Editing a nanobody against a Bacillaceae thioredoxin family protein

The target was a thioredoxin family protein from Bacillaceae: MDKVYFYTKENCSLCDDAEAFLEMFQQDYEFEIEKRDIYTNDDWLEKYHLLIPVITIKDIELDCEHVDYGTLQRTIEDNLPIRKR

The starting binder was a nanobody: QVQLQESGGGLVQPGGSLRLSCAASGSISSNVVVGWYRQAPGKQREPVAISGSGGSTFYAEPVKGRFTISRDNAQNKVYLQMNSLKPEDTAVYYCWLFRKGSGEESWGQGTQVTVSS

This is the structural model for those sequences.
């Protein structure tokens, strides 16, 4: 199963919305969400603290300036399999 | 499950305005994405405008600059202000909600918007 990496933190309202969008798309597309709280890993904090929410799909990385419903929809649709019923 | 009821649709001339309202039977203030979809005859239902409770906003390209989504979390209402309406905006407009965590998804019954001379 494909993994989508979601770099996030507590008390981040835009991160909460991004997570909701991922859960919405997970209803129709087959992927696992791996949530990564950047405050639990020094490498993630150093790399991403100014960029969150960050979502990685295959080799595509979307940061806070690019994570929105429309961009997520297109990126997921183009790269992840439709969920079987 | 939250129930959604749209109102405010109707017939309007090109260039006119309409304001759609959606009343929700439950809270929309946290962990909720709400918005508007539309379906024109012979087409698939498509997103129009979406509002996350964390402040995220999305508009489909054809409606950017003309439509504005807003919400009243205290009254559990969602609005779509539609300005500069075009015949291409003719569709049934549906209020929609998704709740993070639970996965709850709800659709309204739809309200017809017709833009014609």
């Amino acid at each position: 199963m494909d993994k989508v990496y979601f770099y996030t933190k507590e008390n981040c309202s835009l991160c909460d919305d991004a997570e909701a969008f991922l859960e919405m798309f997970q209803q129709d597309y087959e992927f696992e969400i791996e949530k990564r709280d950047i405050y639990t890993n020094d490498d993630w904090l150093e790399k991403y603290h100014l960029l969150i929410p960050v979502i990685t799909i295959k080799d595509i990385e979307l940061d806070c300036e690019h994570v929105d419903y429309g961009t997520l929809q297109r990126t997921i649709e183009d790269n992840l399999p439709i969920r079987k019923r | 499950q939250v129930q959604l009821q749209e109102s405010g649709g109707g017939l309007v001339q090109p260039g006119g305005s309409l304001r759609l309202s959606c009343a929700a039977s439950g809270s929309i203030s946290s962990n909720v994405v709400v918005g508007w979809y539309r379906q024109a005859p012979g087409k698939q239902r498509e997103p129009v405008a979406i509002s996350g409770s964390g402040g995220s906003t999305f508009y489909a390209e054809p409606v950017k600059g003309r439509f504005t989504i807003s919400r009243d979390n205290a009254q559990n209402k969602v609005y779509l202000q539609m300005n500069s309406l075009k015949p291409e905006d003719t569709a049934v407009y549906y209020c929609w909600l998704f709740r993070k965590g639970s996965g709850e998804e709800s659709w309204g019954q739809g309200t017809q918007v017709t833009v014609s001379s």

The site was mostly helical. The target offered acidic Asp16, Asp17, Glu19 and Glu23 alongside a hydrophobic surface formed by Phe21, Met24 and Tyr69. The nanobody's CDR2 loop lay against target Asp17, its CDR3 ran from target Asp16 to Gln27, and its framework met target Tyr69. Numbering here is sequential along each chain and follows no antibody scheme. All structures and binding effects were computed rather than measured, so they may be mistaken.

Trial 1 made Phe58→Trp/Glu105→Thr, and of the two designs, the better predicted binder was the variant. Trp58 lay against target Tyr69 and Gly70, as Phe58 had, but with a broader ring. Glu105 had only grazed target Gln27, whereas Thr105 hydrogen-bonded to it and removed a negative charge near an acidic surface. Either edit could have helped, and both entered the running best.

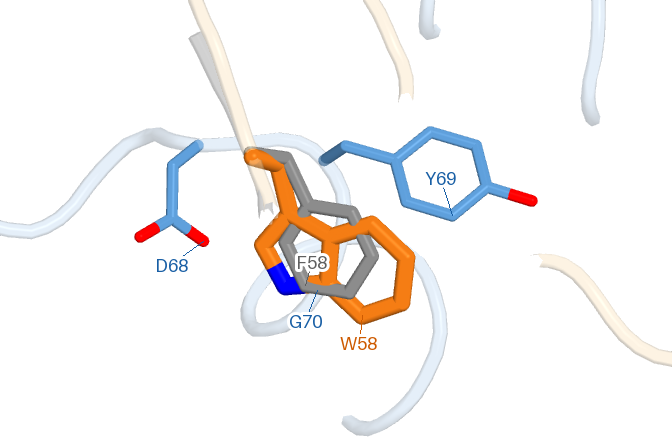
Phe58→Trp beside target Tyr69 and Gly70, with the old side chain gray, the new one orange and target residues blue. The close-ups each come from a single predicted structure, whose polar contacts are dashed; a bond that most other predictions lack is treated as absent in the text.

In trial 2, the computed outcome of Ser56→Leu was a gain in binding. Leucine gave up serine's side-chain hydrogen bond to target Asp17, kept the backbone bond and the packing against Asp17 and Phe21, and reached target Leu14. The added hydrophobic contact apparently outweighed the lost bond. This edit was carried forward too.

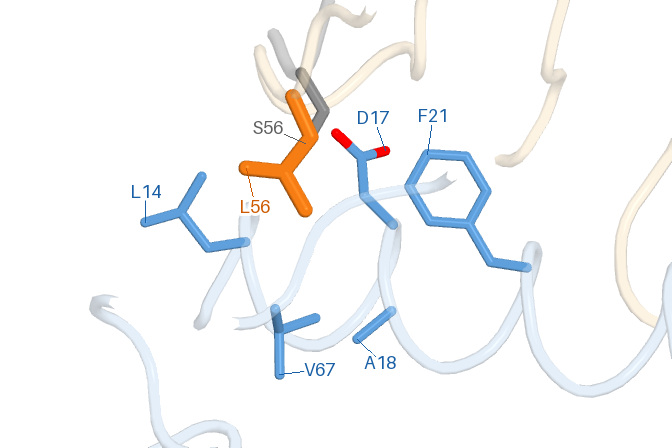
Ser56→Leu among target Leu14, Asp17 and Phe21.

Trial 3 tried Ile50→Val/Gly55→Ile/Gly101→Ser, and the prediction was much weaker binding. Val50 kept isoleucine's contacts with target Phe21 and Tyr69, and Ile55 added one with Leu14. However, Ser101 lost glycine's backbone hydrogen bond to target Glu23, and binder Lys100 lost its salt bridge to target Asp16. A disturbed CDR3 may have been the cost, though no edit was isolated.

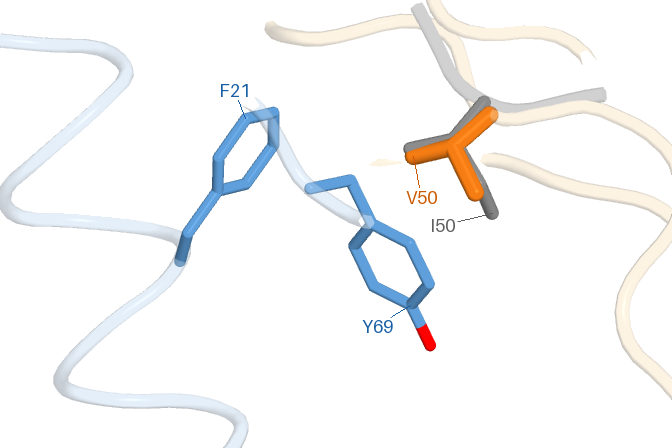
Ile50→Val beside target Phe21 and Tyr69.

For this binder, trial 4's Trp58→Arg/Lys100→Arg/Gly103→Ser was predicted to hinder binding severely. The edits replaced the ring against target Tyr69, the lysine paired with target Asp16 and Glu19, and a glycine whose backbone bonded to target Gln27. The variant could not be placed reliably, so its contacts offered no explanation.

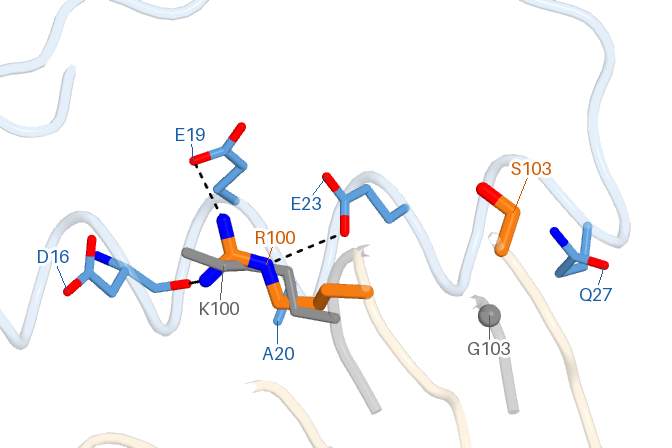
Lys100→Arg/Gly103→Ser near target Asp16, Glu19, Glu23 and Gln27.

Against the target, the Val33→Trp/Gly54→Asn form of trial 5 was modelled to perform far worse than the running best. Val33, in CDR1, had nestled against target Phe21 and Met24, while the Gly54 backbone bonded to target Ser13 and Asp17. Tryptophan may have been too bulky, but no trustworthy structure emerged to check this.

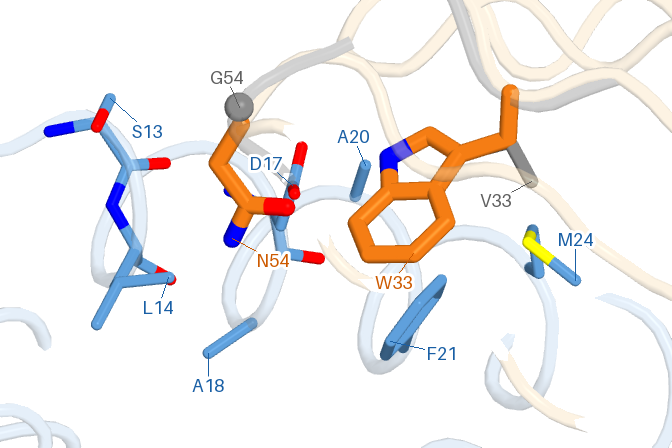
Val33→Trp/Gly54→Asn laid onto the earlier design's pose, with target Ser13, Asp17, Phe21 and Met24.

From what the model said, Phe98→Tyr in trial 6 likely had no real effect on binding. The CDR3 ring still rested on target Glu23 and Met24, exchanged contact with Gln27 for Ala20, and gained a hydrogen bond to Glu23. That bond may only have repaid the cost of taking polar groups out of water. The running best kept Phe98.

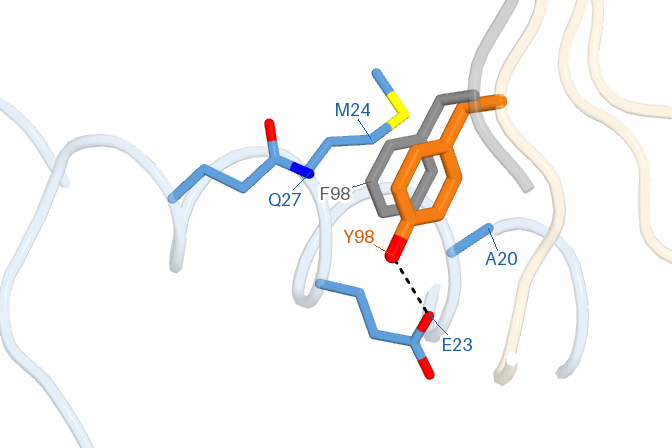
Phe98→Tyr among target Ala20, Glu23, Met24 and Gln27.

Trial 7 made Gly101→Ile/Thr105→Arg, and the better predicted binder of the pair was the running best. There, Thr105 only brushed target Gln27. Arginine hydrogen-bonded to target Gln27 and the Met24 backbone and paired with Asp28, but also approached the target's positive Arg85. Meanwhile, binder position 101 let go of target Glu23, Val33 of Met24, and Lys100 of Asp16. The new bonds seemingly could not cover these costs.

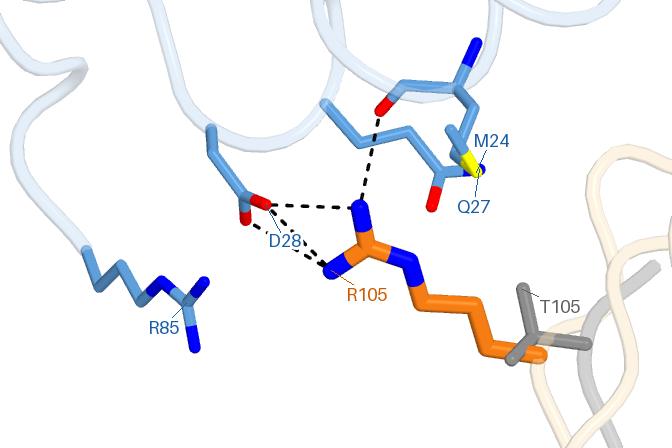
Thr105→Arg near target Met24, Gln27, Asp28 and Arg85.

In trial 8, the computed outcome of Phe98→Ile was a large loss of binding. Phenylalanine had spread across target Glu23, Met24 and Gln27, while the variant found no dependable placement. Since isoleucine is also hydrophobic, the ring's flat shape and reach probably mattered.

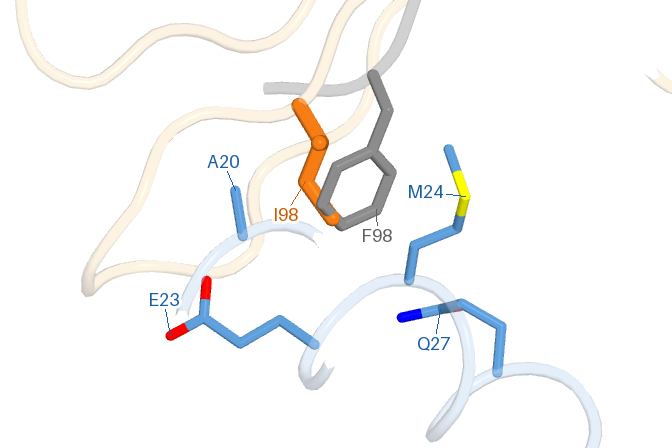
Phe98→Ile beside target Glu23, Met24 and Gln27.

Trial 9's Ser53→Trp/Gly54→Val was expected to weaken binding greatly. Both positions kept their backbone bonds to target Asp17, with Trp53 now touching target Asp16 and Val54 touching Ser13 and Asp17. Yet the backbone bond to target Ser13 disappeared, and binder Val33 left target Met24. Extra bulk in this turn may have shifted the nanobody.

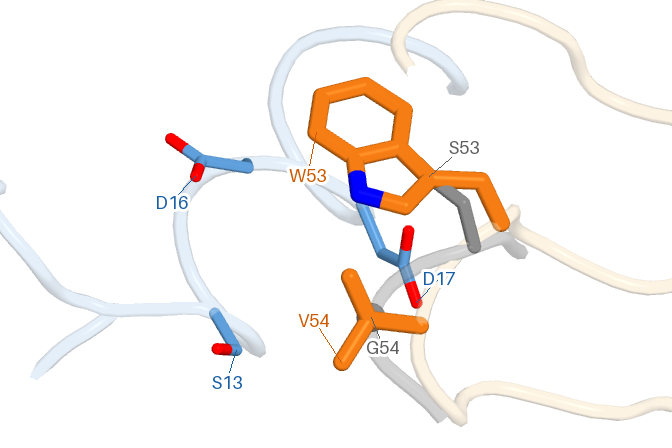
Ser53→Trp/Gly54→Val beside target Ser13, Asp16 and Asp17.

For this binder, Phe98→Tyr/Gly101→Trp in trial 10 hindered predicted binding. Tyr98 again bonded to target Glu23, but Trp101 merely skimmed Glu19 and Glu23 and lost glycine's backbone bond. Because Tyr98 alone had been neutral, the comparison pointed to Trp101. Glycine probably allowed a backbone shape that larger residues resist.

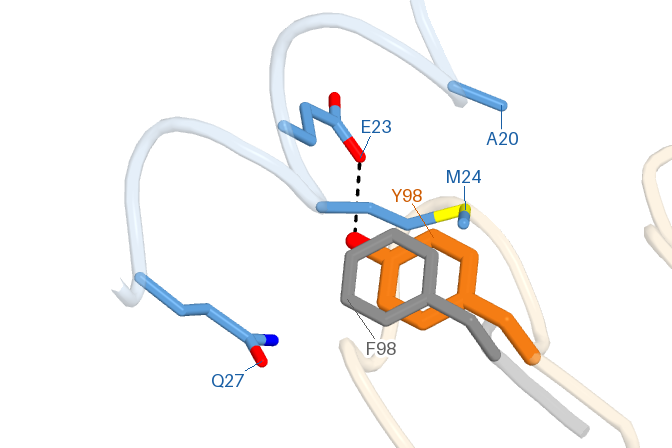
Phe98→Tyr with target Ala20, Glu23 and Met24.

The Lys100→Asn form of trial 11 was modelled to perform worse than the running best. Lysine had formed salt bridges with target Asp16 and Glu19, whereas the shorter, neutral asparagine touched only Ala20. This acidic patch appeared to reward a positive charge on a long side chain.

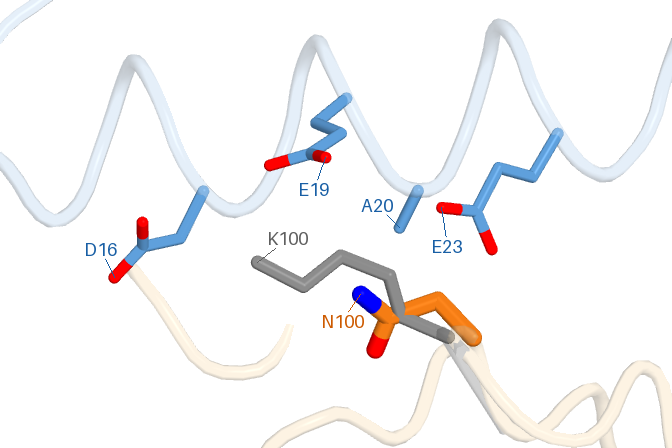
Lys100→Asn near target Asp16, Glu19 and Ala20.

According to the model, trial 12's Ser53→Ala/Phe98→Met/Gly101→Leu likely diminished binding sharply. Ser53 had held target Asp17 through its backbone, which alanine could in principle do as well. Earlier trials cast more suspicion on losing the ring over target Met24 and the glycine at target Glu23, but the complex was too uncertain to tell.

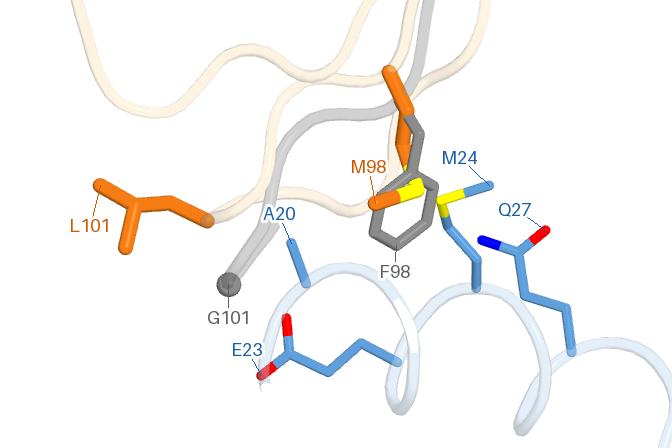
Phe98→Met/Gly101→Leu beside target Ala20, Glu23, Met24 and Gln27.

Trial 13 made Gly52→Arg, and of the two, the running best was by far the better predicted binder. Gly52 had scarcely touched target Asp17, yet with arginine no convincing arrangement formed. A residue with little contact can still matter, perhaps here by leaving room for CDR2 to approach the helix.

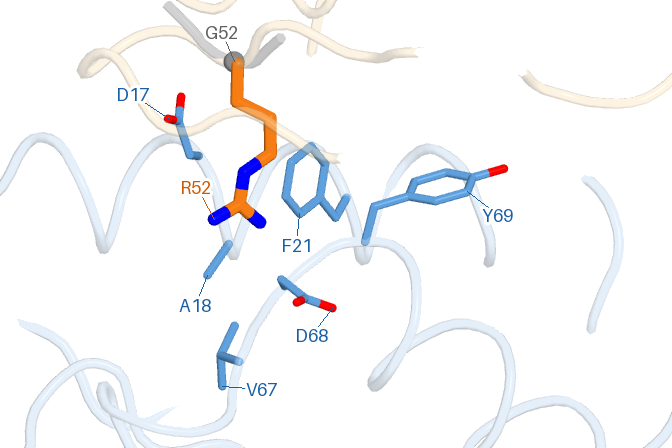
Gly52→Arg laid onto the earlier design's pose, among target Asp17, Phe21 and Tyr69.

In trial 14, the computed outcome of Gly52→Glu was a large loss of binding, again without a reliable structure. Repulsion from target Asp17 was possible, but since both charges fared badly, crowding or a need for glycine's flexibility was the simpler inference.

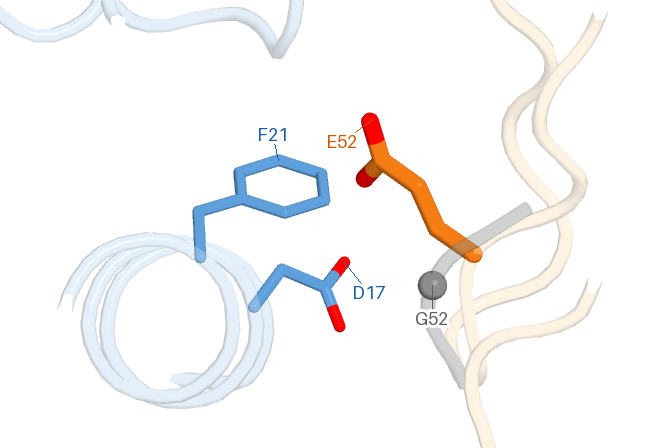
Gly52→Glu beside target Asp17 and Phe21.

For trial 15, Leu56→Ala, the prediction was weaker binding. Alanine kept the backbone bond to target Asp17 and still touched Asp17 and Phe21, but fell short of Leu14. Serine had also missed target Leu14, which supported reach as leucine's advantage.

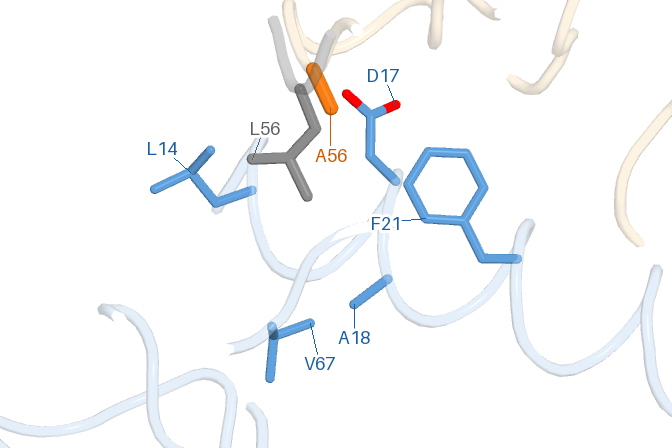
Leu56→Ala among target Leu14, Asp17 and Phe21.

Trial 16's Leu56→Ile/Trp58→His/Phe98→Tyr was predicted to hinder binding severely, and left the nanobody's position unresolved. With Tyr98 neutral alone, suspicion fell on the CDR2 pair. Isoleucine's earlier branching may have fitted poorly by target Leu14 and Phe21, and histidine offered target Tyr69 a smaller, more polar ring.

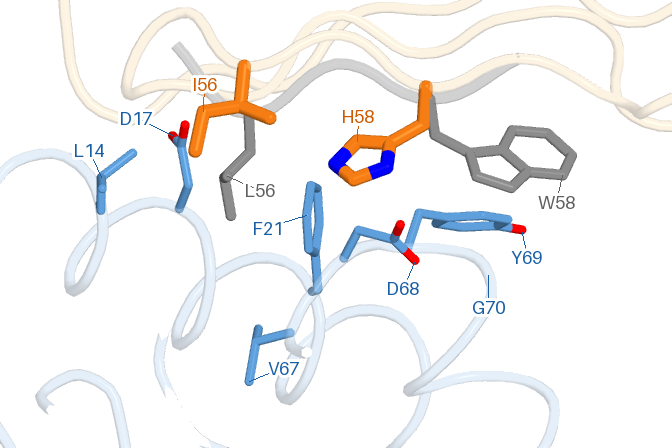
Leu56→Ile/Trp58→His laid onto the earlier design's pose, with target Leu14, Phe21, Tyr69 and Gly70.

Against the target, the Ile50→Lys/Gly54→Phe/Gly55→Val form of trial 17 was modelled on a par with the running best. Lys50 traded target Phe21 for Met24 and hydrogen-bonded to Tyr69. Phe54 covered target Ser13, Asp16 and Asp17, Val55 reached Leu14, and both kept their backbone bonds to Asp17. These gains may have been offset as binder Trp58 left target Gly70 and Lys100 lost its bridge to Asp16. The edits were not kept.

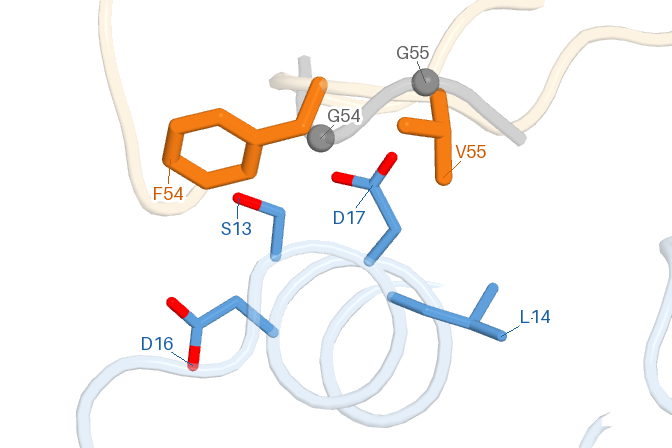
Gly54→Phe/Gly55→Val beside target Ser13, Leu14, Asp16 and Asp17.

From what the model said, Trp96→Thr/Phe98→Tyr/Gly103→Tyr in trial 18 likely enhanced binding. Thr96 gave up tryptophan's contact with target Met24. Tyr98 hydrogen-bonded to target Glu23, and Tyr103 leaned on that same residue in place of glycine's backbone bond to Gln27. Binder Thr105 regained its bond to target Gln27, and Lys100 added packing against Asp16. Since Tyr98 alone had been neutral, the gain presumably needed one or both of its companions. This variant became the running best.

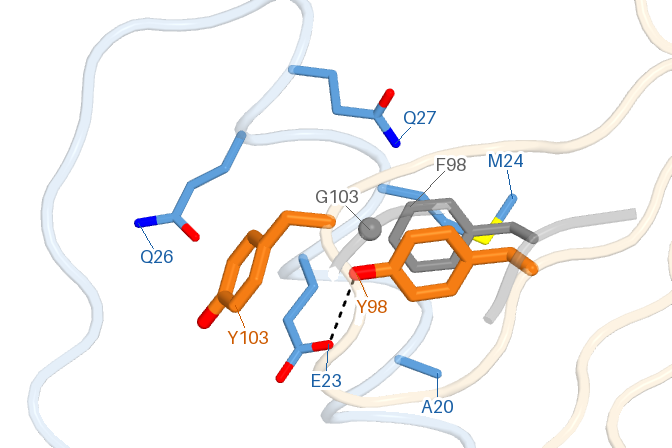
Phe98→Tyr/Gly103→Tyr among target Ala20, Glu23, Met24 and Gln27.

Trial 19 made Tyr98→Asn/Ser102→Pro/Tyr103→Arg, and the running best was much the better predicted binder. Asn98 still hydrogen-bonded to target Glu23, but both rings' packing there was gone, with Arg103 hardly reaching it and Pro102 making no lasting contact. Binder Gly101 lost its bond to target Glu23, and Lys100 its hold on Glu19 and Ala20. The missing rings, proline's rigidity or both may have reshaped CDR3.

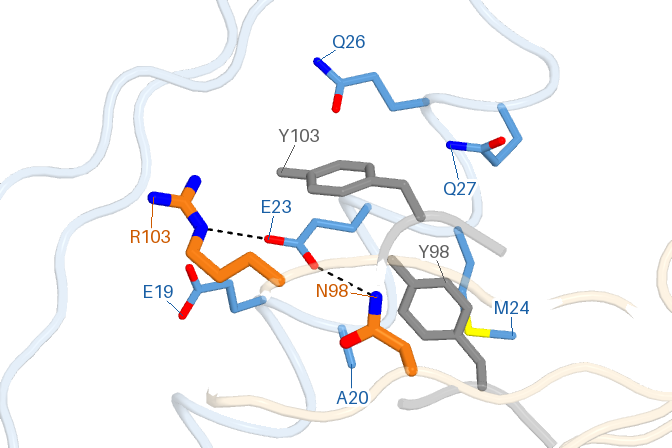
Tyr98→Asn/Tyr103→Arg near target Glu19, Ala20, Glu23 and Met24.

The overall best came from trial 18 and was predicted to bind far better than the start. It carried Ser56→Leu/Phe58→Trp/Trp96→Thr/Phe98→Tyr/Gly103→Tyr/Glu105→Thr.

Its sequence was: QVQLQESGGGLVQPGGSLRLSCAASGSISSNVVVGWYRQAPGKQREPVAISGSGGLTWYAEPVKGRFTISRDNAQNKVYLQMNSLKPEDTAVYYCTLYRKGSYETSWGQGTQVTVSS

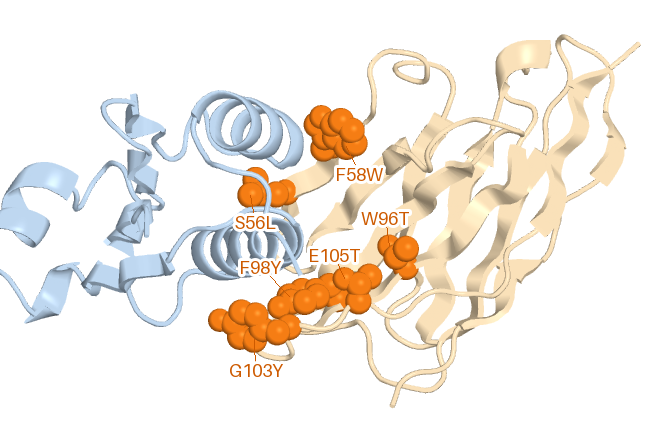
The final complex, with the target pale blue, the binder pale orange and the side chains that differ from the start as orange spheres.

The predictions favored a binder that covered the target's hydrophobic surface while satisfying the acids beside it. In CDR2, that meant backbone bonds from positions 53 to 56 to target Asp17, a leucine at 56 to reach target Leu14, and probably a large aromatic at 58 against target Tyr69. Binder Val33, Tyr37, Pro47 and Ile50 completed the cover of target Phe21, Met24 and Tyr69. In CDR3, they favored phenylalanine or tyrosine at 98 over target Met24, lysine at 100 for target Asp16 and Glu19, and glycine at 101 for the backbone bond to target Glu23. Binder Trp58, Thr96, Tyr103 and Thr105 were supported only as parts of combinations.

The predictions argued against putting a long, charged side chain at binder position 52, adding bulk at 101, shortening Leu56, or removing the ring at 98 or the charge at 100. Larger residues at 54 and 55 at best broke even, and new contacts brought no predicted gain when they came with the loss of a Lys100 salt bridge.